The starting design is a 65-residue minibinder against a bacterial kinase of the PfkB family. Every structure and binding outcome here is computed, not measured.

Target: MSRGIEQKDSFKKAMRQVYDLYPNCHTVASVLRNIYSVEDSQWSALLLRDGKFYESPVYQVHVYEGVAGGDAFGAGLMHGFLNDFEGQEQVNYAIAASVLKLTIGGDLNLVSEQEIRDVMKKDSASAMKR

Starting design: SPPPDAKAIRMIEFRLLDGGRVALRLRIFDADDGELLREESVEADAKDGVPAMIAAARELLERFQ

Predicted complex (target, then binder):
Amino acid sequence: MSRGIEQKDSFKKAMRQVYDLYPNCHTVASVLRNIYSVEDSQWSALLLRDGKFYESPVYQVHVYEGVAGGDAFGAGLMHGFLNDFEGQEQVNYAIAASVLKLTIGGDLNLVSEQEIRDVMKKDSASAMKR
Amino acid sequence: SPPPDAKAIRMIEFRLLDGGRVALRLRIFDADDGELLREESVEADAKDGVPAMIAAARELLERFQ
């Protein structure tokens, strides 16, 4: 059973070294998962930006249906850059966008900024357990 | 000193895959509208830990150049 969130120190080490190797890189990020079943997992993210690490909350996710192709996390990070988010807000927004996309389904379901912010406002573990 | 590329945002993402592999993805976005301009990715065997991830990152950066 995959426990990627427990491996975060290894990912931080790798992220730091890559960040140092590529000085033009604006950010390095990781999406981490603890997988318990096909439909039940925990999701979290790490962000390295401006020389600092930021960790998102951990979300408990029940996947409604699989969606191939879309990458809501990267789009969420980019949204943060376009809107001058601080690093903590950026990583929190990006992981919330990813989690919301997984629970709604569909490639054509555009998730509004307000819907993503509503996810961010809830107690992440408590709200997503349902 | 070289300035950052103000017209592009460069991101590297790590993702743990099934079977103990790790994907590294370099993406370049237009800084003004967020359009994805370029994407490169490589995989590494996560059994070799951090050194394998760094080797994959070097391969990825080489493709970018």
């Amino acid at each position: 059973m995959s426990r990627g969130i427990e491996q975060k120190d290894s990912f931080k080490k790798a992220m730091r070294q890559v960040y140092d190797l590529y000085p033009n890189c604006h950010t390095v990020a990781s999406v981490l998962r603890n997988i318990y079943s096909v439909e039940d997992s925990q999701w979290s993210a790490l962000l390295l930006r401006d020389g600092k690490f930021y960790e998102s909350p951990v979300y408990q996710v029940h996947v409604y249906e699989g969606v191939a192709g879309g990458d809501a996390f990267g789009a969420g990070l980019m949204h943060g850059f376009l809107n001058d988010f601080e690093g903590q807000e950026q990583v929190n927004y990006a992981i919330a966008a990813s989690v919301l996309k997984l629970t709604i389904g569909g490639d054509l379901n555009l998730v509004s900024e307000q819907e993503i912010r509503d996810v961010m406002k809830k107690d992440s573990a408590s709200a997503m357990k349902r | 000193s070289p300035p950052p590329d103000a017209k592009a945002i460069r991101m590297i993402e790590f993702r743990l895959l099934d079977g103990g592999r790790v994907a590294l993805r370099l993406r370049i976005f237009d800084a003004d509208d967020g359009e994805l301009l370029r994407e490169e990715s490589v995989e590494a065997d996560a059994k070799d830990g951090v050194p394998a991830m760094i080797a994959a990152a070097r391969e990825l950066l080489e493709r970018f150049q």

The binder's first strand pairs backbone to backbone with the target from His26 to Val31. Binder Ile9 and Met11 face target Met78 and Phe81, while binder Ile12 and Phe14 reach toward target Val18. The binder's helix lies along the target from Ser10 to Tyr22, and its second strand offers Arg25 and Arg27 to target Asp71.

Each design modifies the incumbent, the best design so far, and is compared with it. Substitutions are dropped unless said to be kept. Residues belong to the binder unless marked as the target's.

## Design 1

Q: Ile9 packs against target His26, Met78 and Phe81, while Asp5, Val22 and Ala31 only graze the target. What does Asp5→Pro + Ile9→Tyr + Val22→Ala + Ala31→Arg do?

A: The modelled interaction gets much weaker. Tyr9 keeps the same partners, but Met11 loses target Met78 and Phe81. The larger ring may crowd its neighbour, though no substitution is isolated.

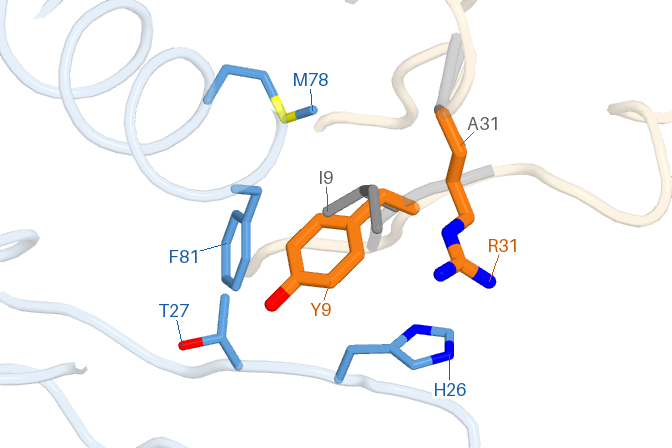
Ile9→Tyr and Ala31→Arg with target His26, Met78 and Phe81; in close-ups, old side chains are gray, new ones orange and target residues blue. Each close-up shows one of several predicted models, with close polar atoms joined by dashes; the text counts only contacts that most of the models share.

## Design 2

Q: Arg10 hydrogen-bonds to target Tyr22 and pairs with the backbone of target His26 and Thr27. Glu13 brushes target Phe73. How does Arg10→Ala + Glu13→Phe fare?

A: It underperforms in silico. Phe13 packs against target Ala29, Phe73, Gly74 and Leu77, but Ala10 loses the hydrogen bonds and Arg25 its salt bridge. The added packing apparently cannot cover these losses.

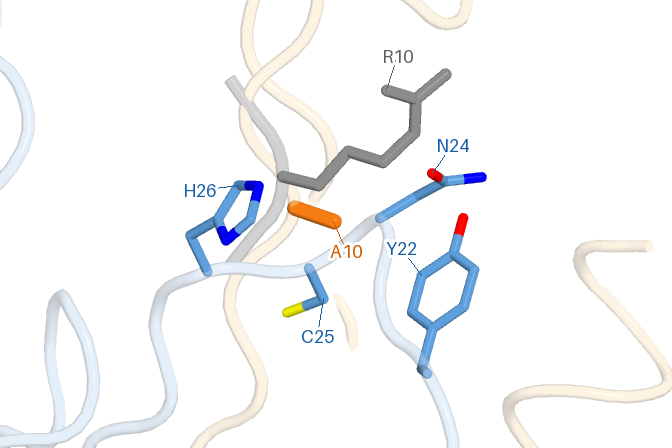
Arg10→Ala with target Tyr22, Asn24, Cys25 and His26.

## Design 3

Q: Ala8 lightly touches target His26, and Val22 target Phe11. What follows from Ala8→Asn + Val22→His?

A: The pair is predicted to diminish binding sharply. Neither new residue gains a contact, and both Ile9 and Arg10 let go of target His26, suggesting that this end of the strand pairing is easily disturbed.

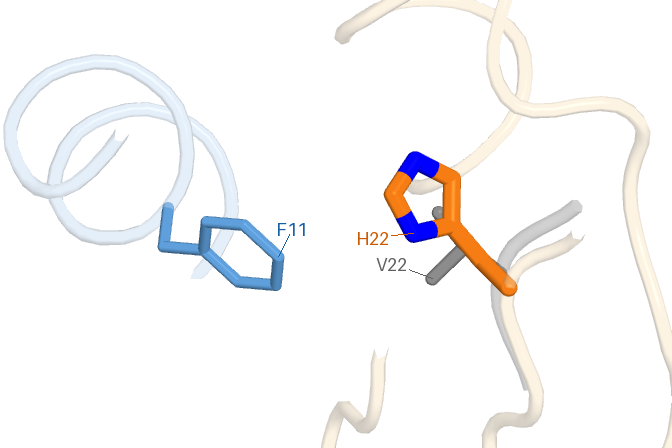
Val22→His with target Phe11.

## Design 4

Q: On the second strand, Leu26 rests against target Tyr22 and Asp30 skims target Met78. What about Leu26→Ile + Asp30→Ser?

A: The modelled interaction gets weaker. Ser30 still skims the methionine, but Ile26 no longer holds the tyrosine, perhaps because it branches closer to the backbone.

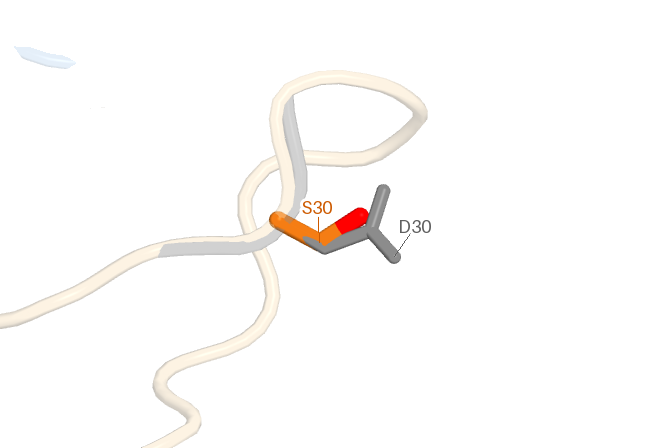
Asp30→Ser, with no target residue near enough to draw.

## Design 5

Q: Phe14 sits among target Phe11, Ala14, Met15, Val18, Val28 and Ser30. Ile9 meets target Met78 and Phe81, Leu16 target Phe11, and Arg58 target Leu21. What comes of Ile9→His + Phe14→Asp + Leu16→Met + Arg58→Leu?

A: This design underperforms badly in silico, and its placement on the target is uncertain. Burying aspartate in a largely hydrophobic pocket is a plausible cause, although the other substitutions may contribute.

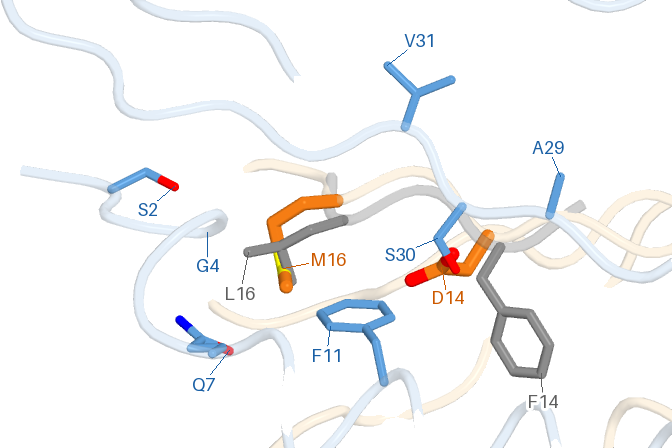
Phe14→Asp and Leu16→Met, laid onto the incumbent's pose, with target Phe11, Ala29, Ser30 and Val31.

## Design 6

Q: Phe14 fills that pocket, while loop residue Asp32 grazes target Leu82. How does Phe14→Ala + Asp32→Tyr compare?

A: It is predicted to diminish binding. Ala14 still pairs with the backbone of target Ala29 but leaves the pocket empty, and Tyr32 adds no packing. The missing ring probably explains the loss.

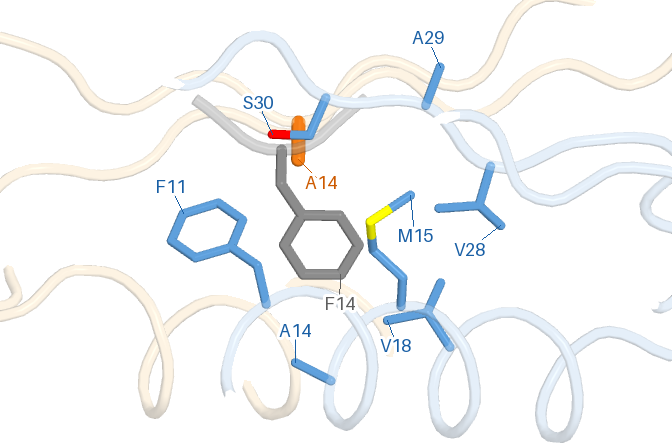
Phe14→Ala with target Phe11, Met15, Val18 and Val28.

## Design 7

Q: Along the helix, Ile54 touches target Ala14 and Gln17, Ala57 target Val18, Arg58 target Leu21, and Leu61 target Tyr22. What does Ile54→Ala + Ala57→Leu + Arg58→Gln + Leu61→Val do?

A: The modelled interaction weakens. Leu57 and Val61 pack against target Tyr22, but Ala54 and Gln58 contribute little. Moving bulk along this face likely spoils the fit between the helices.

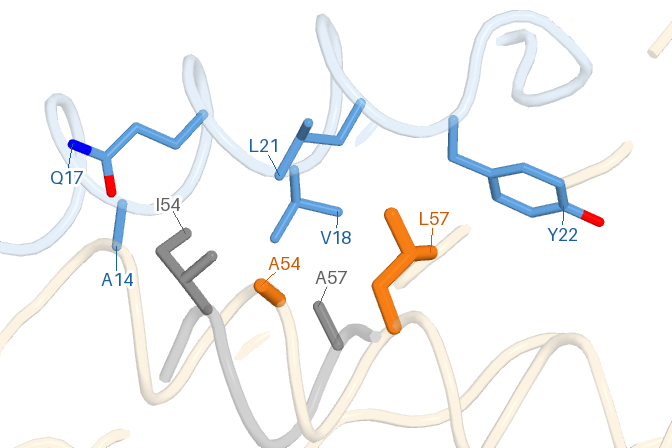
Ile54→Ala and Ala57→Leu with target Ala14, Gln17, Val18, Leu21 and Tyr22.

## Design 8

Q: Ile9 and Arg10 both engage target His26, and Arg10 also bonds to target Tyr22. What is the effect of Ile9→Leu + Arg10→Val?

A: The design underperforms in silico. Val10 packs against target Tyr22 and Cys25 and still pairs with target Thr27, but both positions lose target His26. Valine generally suits strands, yet the pairing here seems to fray.

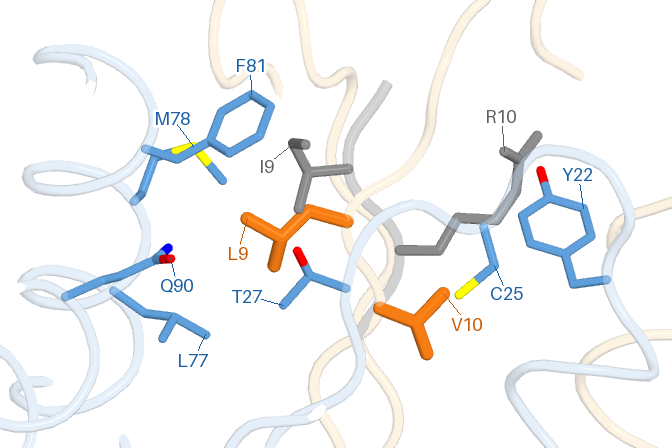
Arg10→Val and Ile9→Leu, with the old binder laid onto the new pose, near target Tyr22, Thr27, Met78 and Phe81.

## Design 9

Q: Arg10 bonds to target Tyr22, His26 and Thr27, loop residues Asp32 and Gly34 brush target Leu82, and Val50 meets target Ser10, Lys13 and Ala14. What about Arg10→Ala + Asp32→Met + Gly34→Thr + Val50→Phe?

A: A large drop in binding is predicted. Thr34 picks up target Met78 and Leu82, and Phe50 target Phe11, but Ala10 forms no hydrogen bonds to the target and Met11 loses target Thr27 and Met78. Peripheral packing seems a poor substitute for the strand contacts.

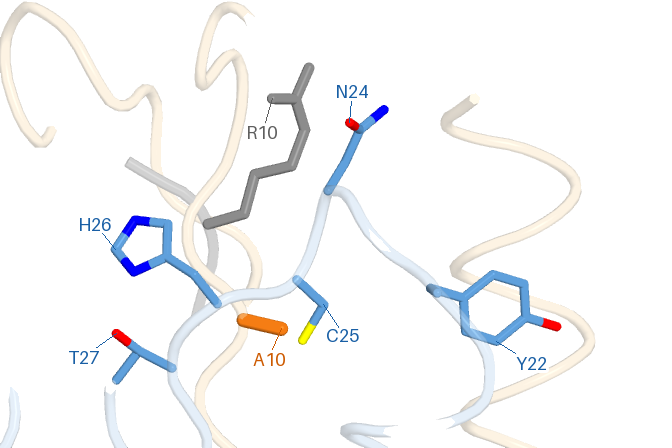
Arg10→Ala with target Tyr22, Asn24, His26 and Thr27.

## Design 10

Q: Leu16 packs against target Phe11, and Phe29 against target Met78. How does Leu16→Ala + Phe29→Arg fare?

A: The modelled interaction gets stronger, so both substitutions are kept in a new incumbent. Ala16 touches target Met1, while Arg29 retains target Met78 and forms a salt bridge with target Asp71. Arginine's long stem and charged tip may suit this mixed surface, though either substitution could be responsible.

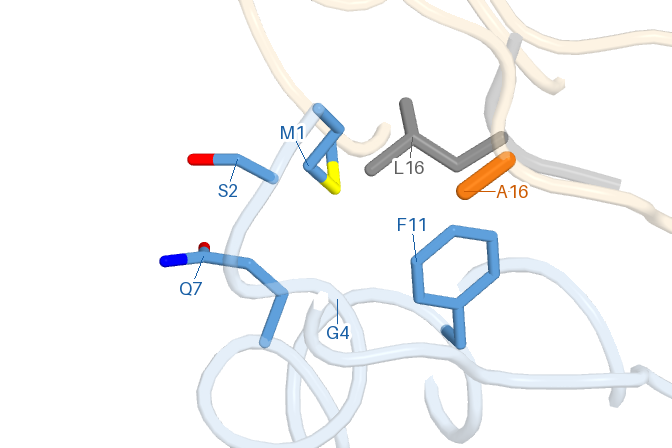
Leu16→Ala with target Met1, Gln7 and Phe11.

## Design 11

Q: Arg29 spans target Asp71 and Met78, Ala31 and Asp32 graze target Leu82, and Val50 meets target Lys13 and Ala14. What follows from Arg29→Lys + Ala31→Ser + Asp32→Glu + Val50→Ser?

A: It underperforms heavily in silico. Lys29 keeps the charge but not the salt bridge, Ser50 retains only target Ala14, and Met11 loses target Met78. These losses may add up.

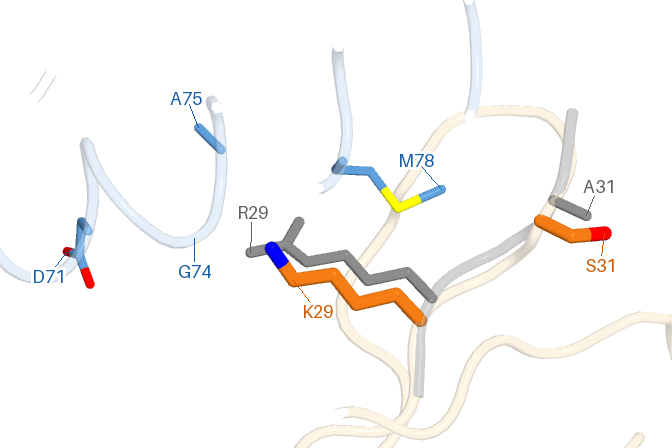
Arg29→Lys and Ala31→Ser with target Asp71 and Met78.

## Design 12

Q: Arg15 has no lasting target contact, and Arg58 leans on target Leu21. What does Arg15→Phe + Arg58→Lys do?

A: Predicted binding is about unchanged, and the incumbent stays. Phe15 packs against target Val31 and Gly70, Lys58 keeps target Leu21, and Ala16 pairs with target Val31. Losing Arg29's salt bridge and Met11's contact with target Met78 may offset the gains.

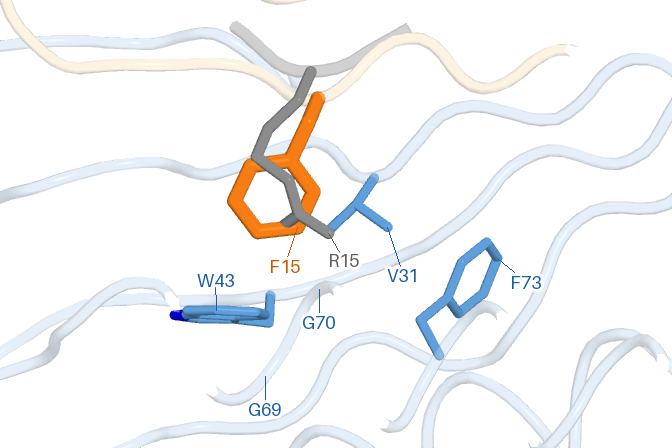
Arg15→Phe with target Val31, Gly70 and Phe73.

## Design 13

Q: Arg10 bonds to target Tyr22, His26 and Thr27, and Leu61 packs against target Leu21 and Tyr22. Asp18 has no steady partner, and Gly34 brushes target Leu82. What comes of Arg10→Phe + Asp18→Ile + Gly34→Arg + Leu61→Phe?

A: The modelled interaction becomes far weaker. Phe10 and Phe61 both reach target Cys25, but position 10 loses its hydrogen bonds and Ile9 leaves target Met78 and Phe81. The rings may displace this end of the strand.

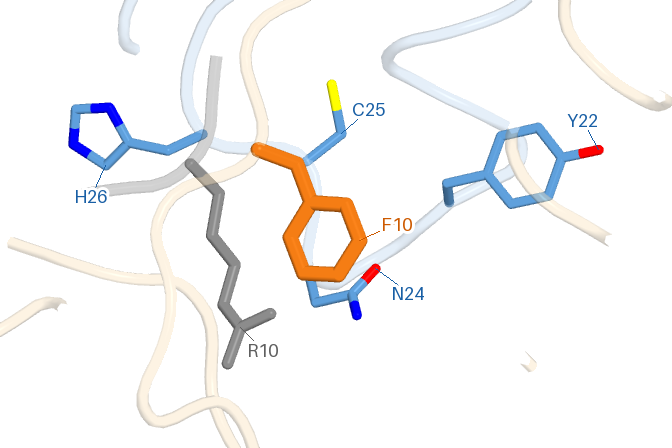
Arg10→Phe with target Tyr22, Asn24, Cys25 and His26.

## Design 14

Q: Glu13 lies near the similarly charged target Asp71, and Leu17 just touches target Met1. How does Glu13→Leu + Leu17→Ser compare?

A: It is predicted to diminish binding greatly, and no reliable bound arrangement emerges. Removing a charge repulsion would normally help, so the contacts do not explain this result.

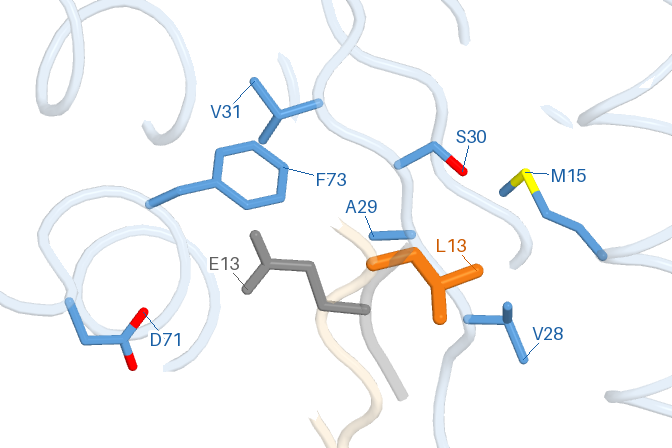
Glu13→Leu, laid onto the incumbent's pose, with target Ala29, Val31, Asp71 and Phe73.

## Design 15

Q: Leu26 packs against target Tyr22, and Arg27 forms a salt bridge with target Asp71. What about Leu26→Trp + Arg27→Tyr?

A: The design underperforms by a wide margin in silico. Both contacts disappear, and Tyr27 only skims target Gly74 and Leu77. Ile9 also loses target His26, and Ala57 target Val18, suggesting that the bulky rings shift the binder.

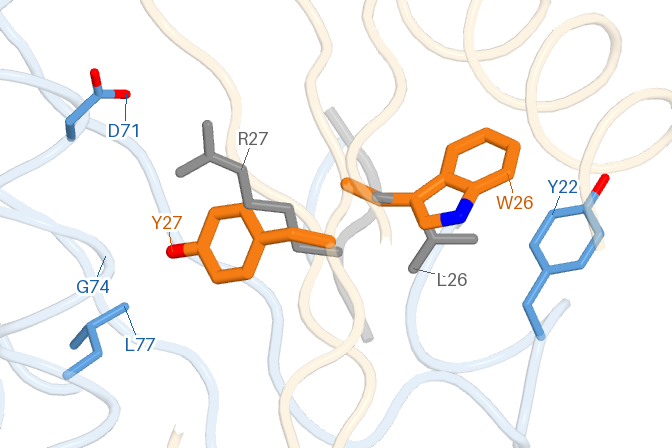
Arg27→Tyr and Leu26→Trp with target Tyr22, Asp71, Gly74 and Leu77.

## Design 16

Q: Pro2 makes no steady contact, Ile9 meets target His26, Met78 and Phe81, Ile12 meets target Val18, Cys25 and Val28, and Arg27 pairs with target Asp71. What does Pro2→Arg + Ile9→Val + Ile12→Tyr + Arg27→Gln do?

A: The modelled interaction gets much weaker. Val9 keeps its partners, and Gln27 gives up the salt bridge. Tyr12 adds target Tyr22, but Leu26 loses that residue and Ala57 loses target Val18, so the new ring may be wedging the surfaces apart.

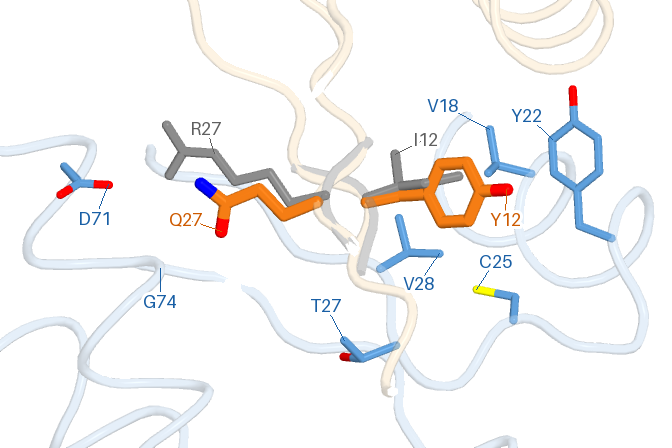
Ile12→Tyr and Arg27→Gln with target Val18, Tyr22, Val28 and Asp71.

## Design 17

Q: Arg15 lacks a steady partner, Arg27 pairs with target Asp71, Ile54 touches target Ala14 and Gln17, and Leu61 touches target Leu21 and Tyr22. How does Arg15→Phe + Arg27→Gln + Ile54→Val + Leu61→Met fare?

A: It is predicted to boost binding, and all four substitutions are kept. Phe15 packs against target Val31 and Gly70, Ala16 pairs with target Val31, and Glu13 reaches target Leu77. Val54 holds target Gln17, and Met61 target Tyr22. The added strand contacts may outweigh Arg27's lost salt bridge, but Phe15 brought no net gain in design 12, so credit belongs to the combination.

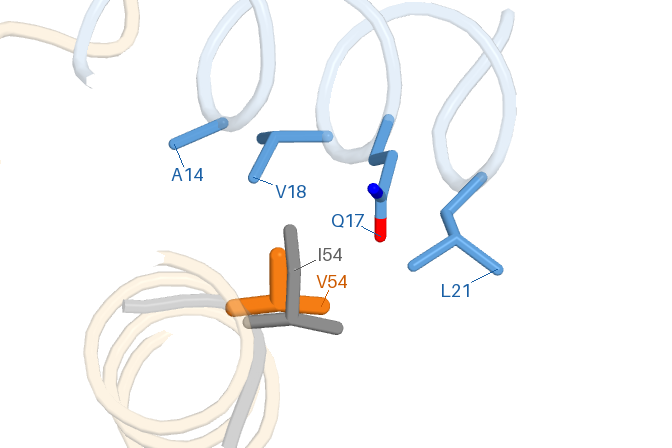
Ile54→Val with target Ala14, Gln17, Val18 and Leu21.

## What the target wants

Design 17 is the best overall and far outperforms the start in silico, with a confidently modelled interface. It carries Arg15→Phe + Leu16→Ala + Arg27→Gln + Phe29→Arg + Ile54→Val + Leu61→Met.

Final design: SPPPDAKAIRMIEFFALDGGRVALRLQIRDADDGELLREESVEADAKDGVPAMVAAARELMERFQ

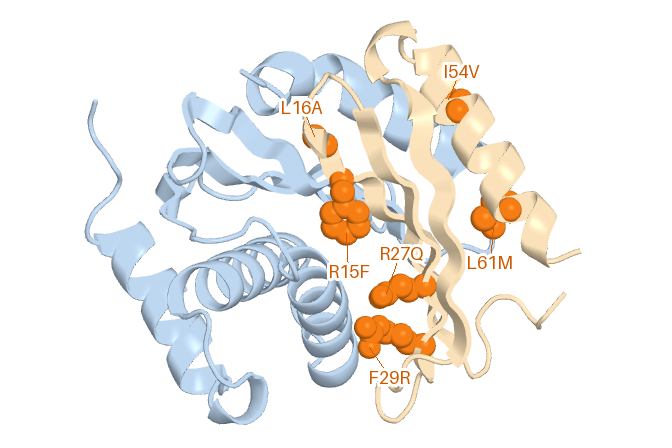
The final complex, with the target pale blue, the binder pale orange and side chains that differ from the start as orange spheres.

The predictions favor a strand paired with the target from His26 to Val31. It carries aliphatic Ile9 and Met11 against target Phe81, Ile12 against target Val18, and aromatic Phe14 in the pocket by target Phe11 and Met15. Arg10 appears to secure one end, since every design replacing it underperforms. At the other end, the best design places a ring at position 15 and a small residue at 16.

They also favor positive charge near target Asp71, though not every salt bridge is needed: Arg25 supplies the final one, while Arg29 packs against target Met78. On the helix, modest hydrophobic residues at 50, 53, 54 and 61, with small Ala57, suit the target's helical face.

The predictions argue against shrinking or charging Phe14, loosening the pairing at target His26, and putting large rings at positions 9, 10, 12, 26 or 27. These lessons are inferences, because every design changes several residues at once.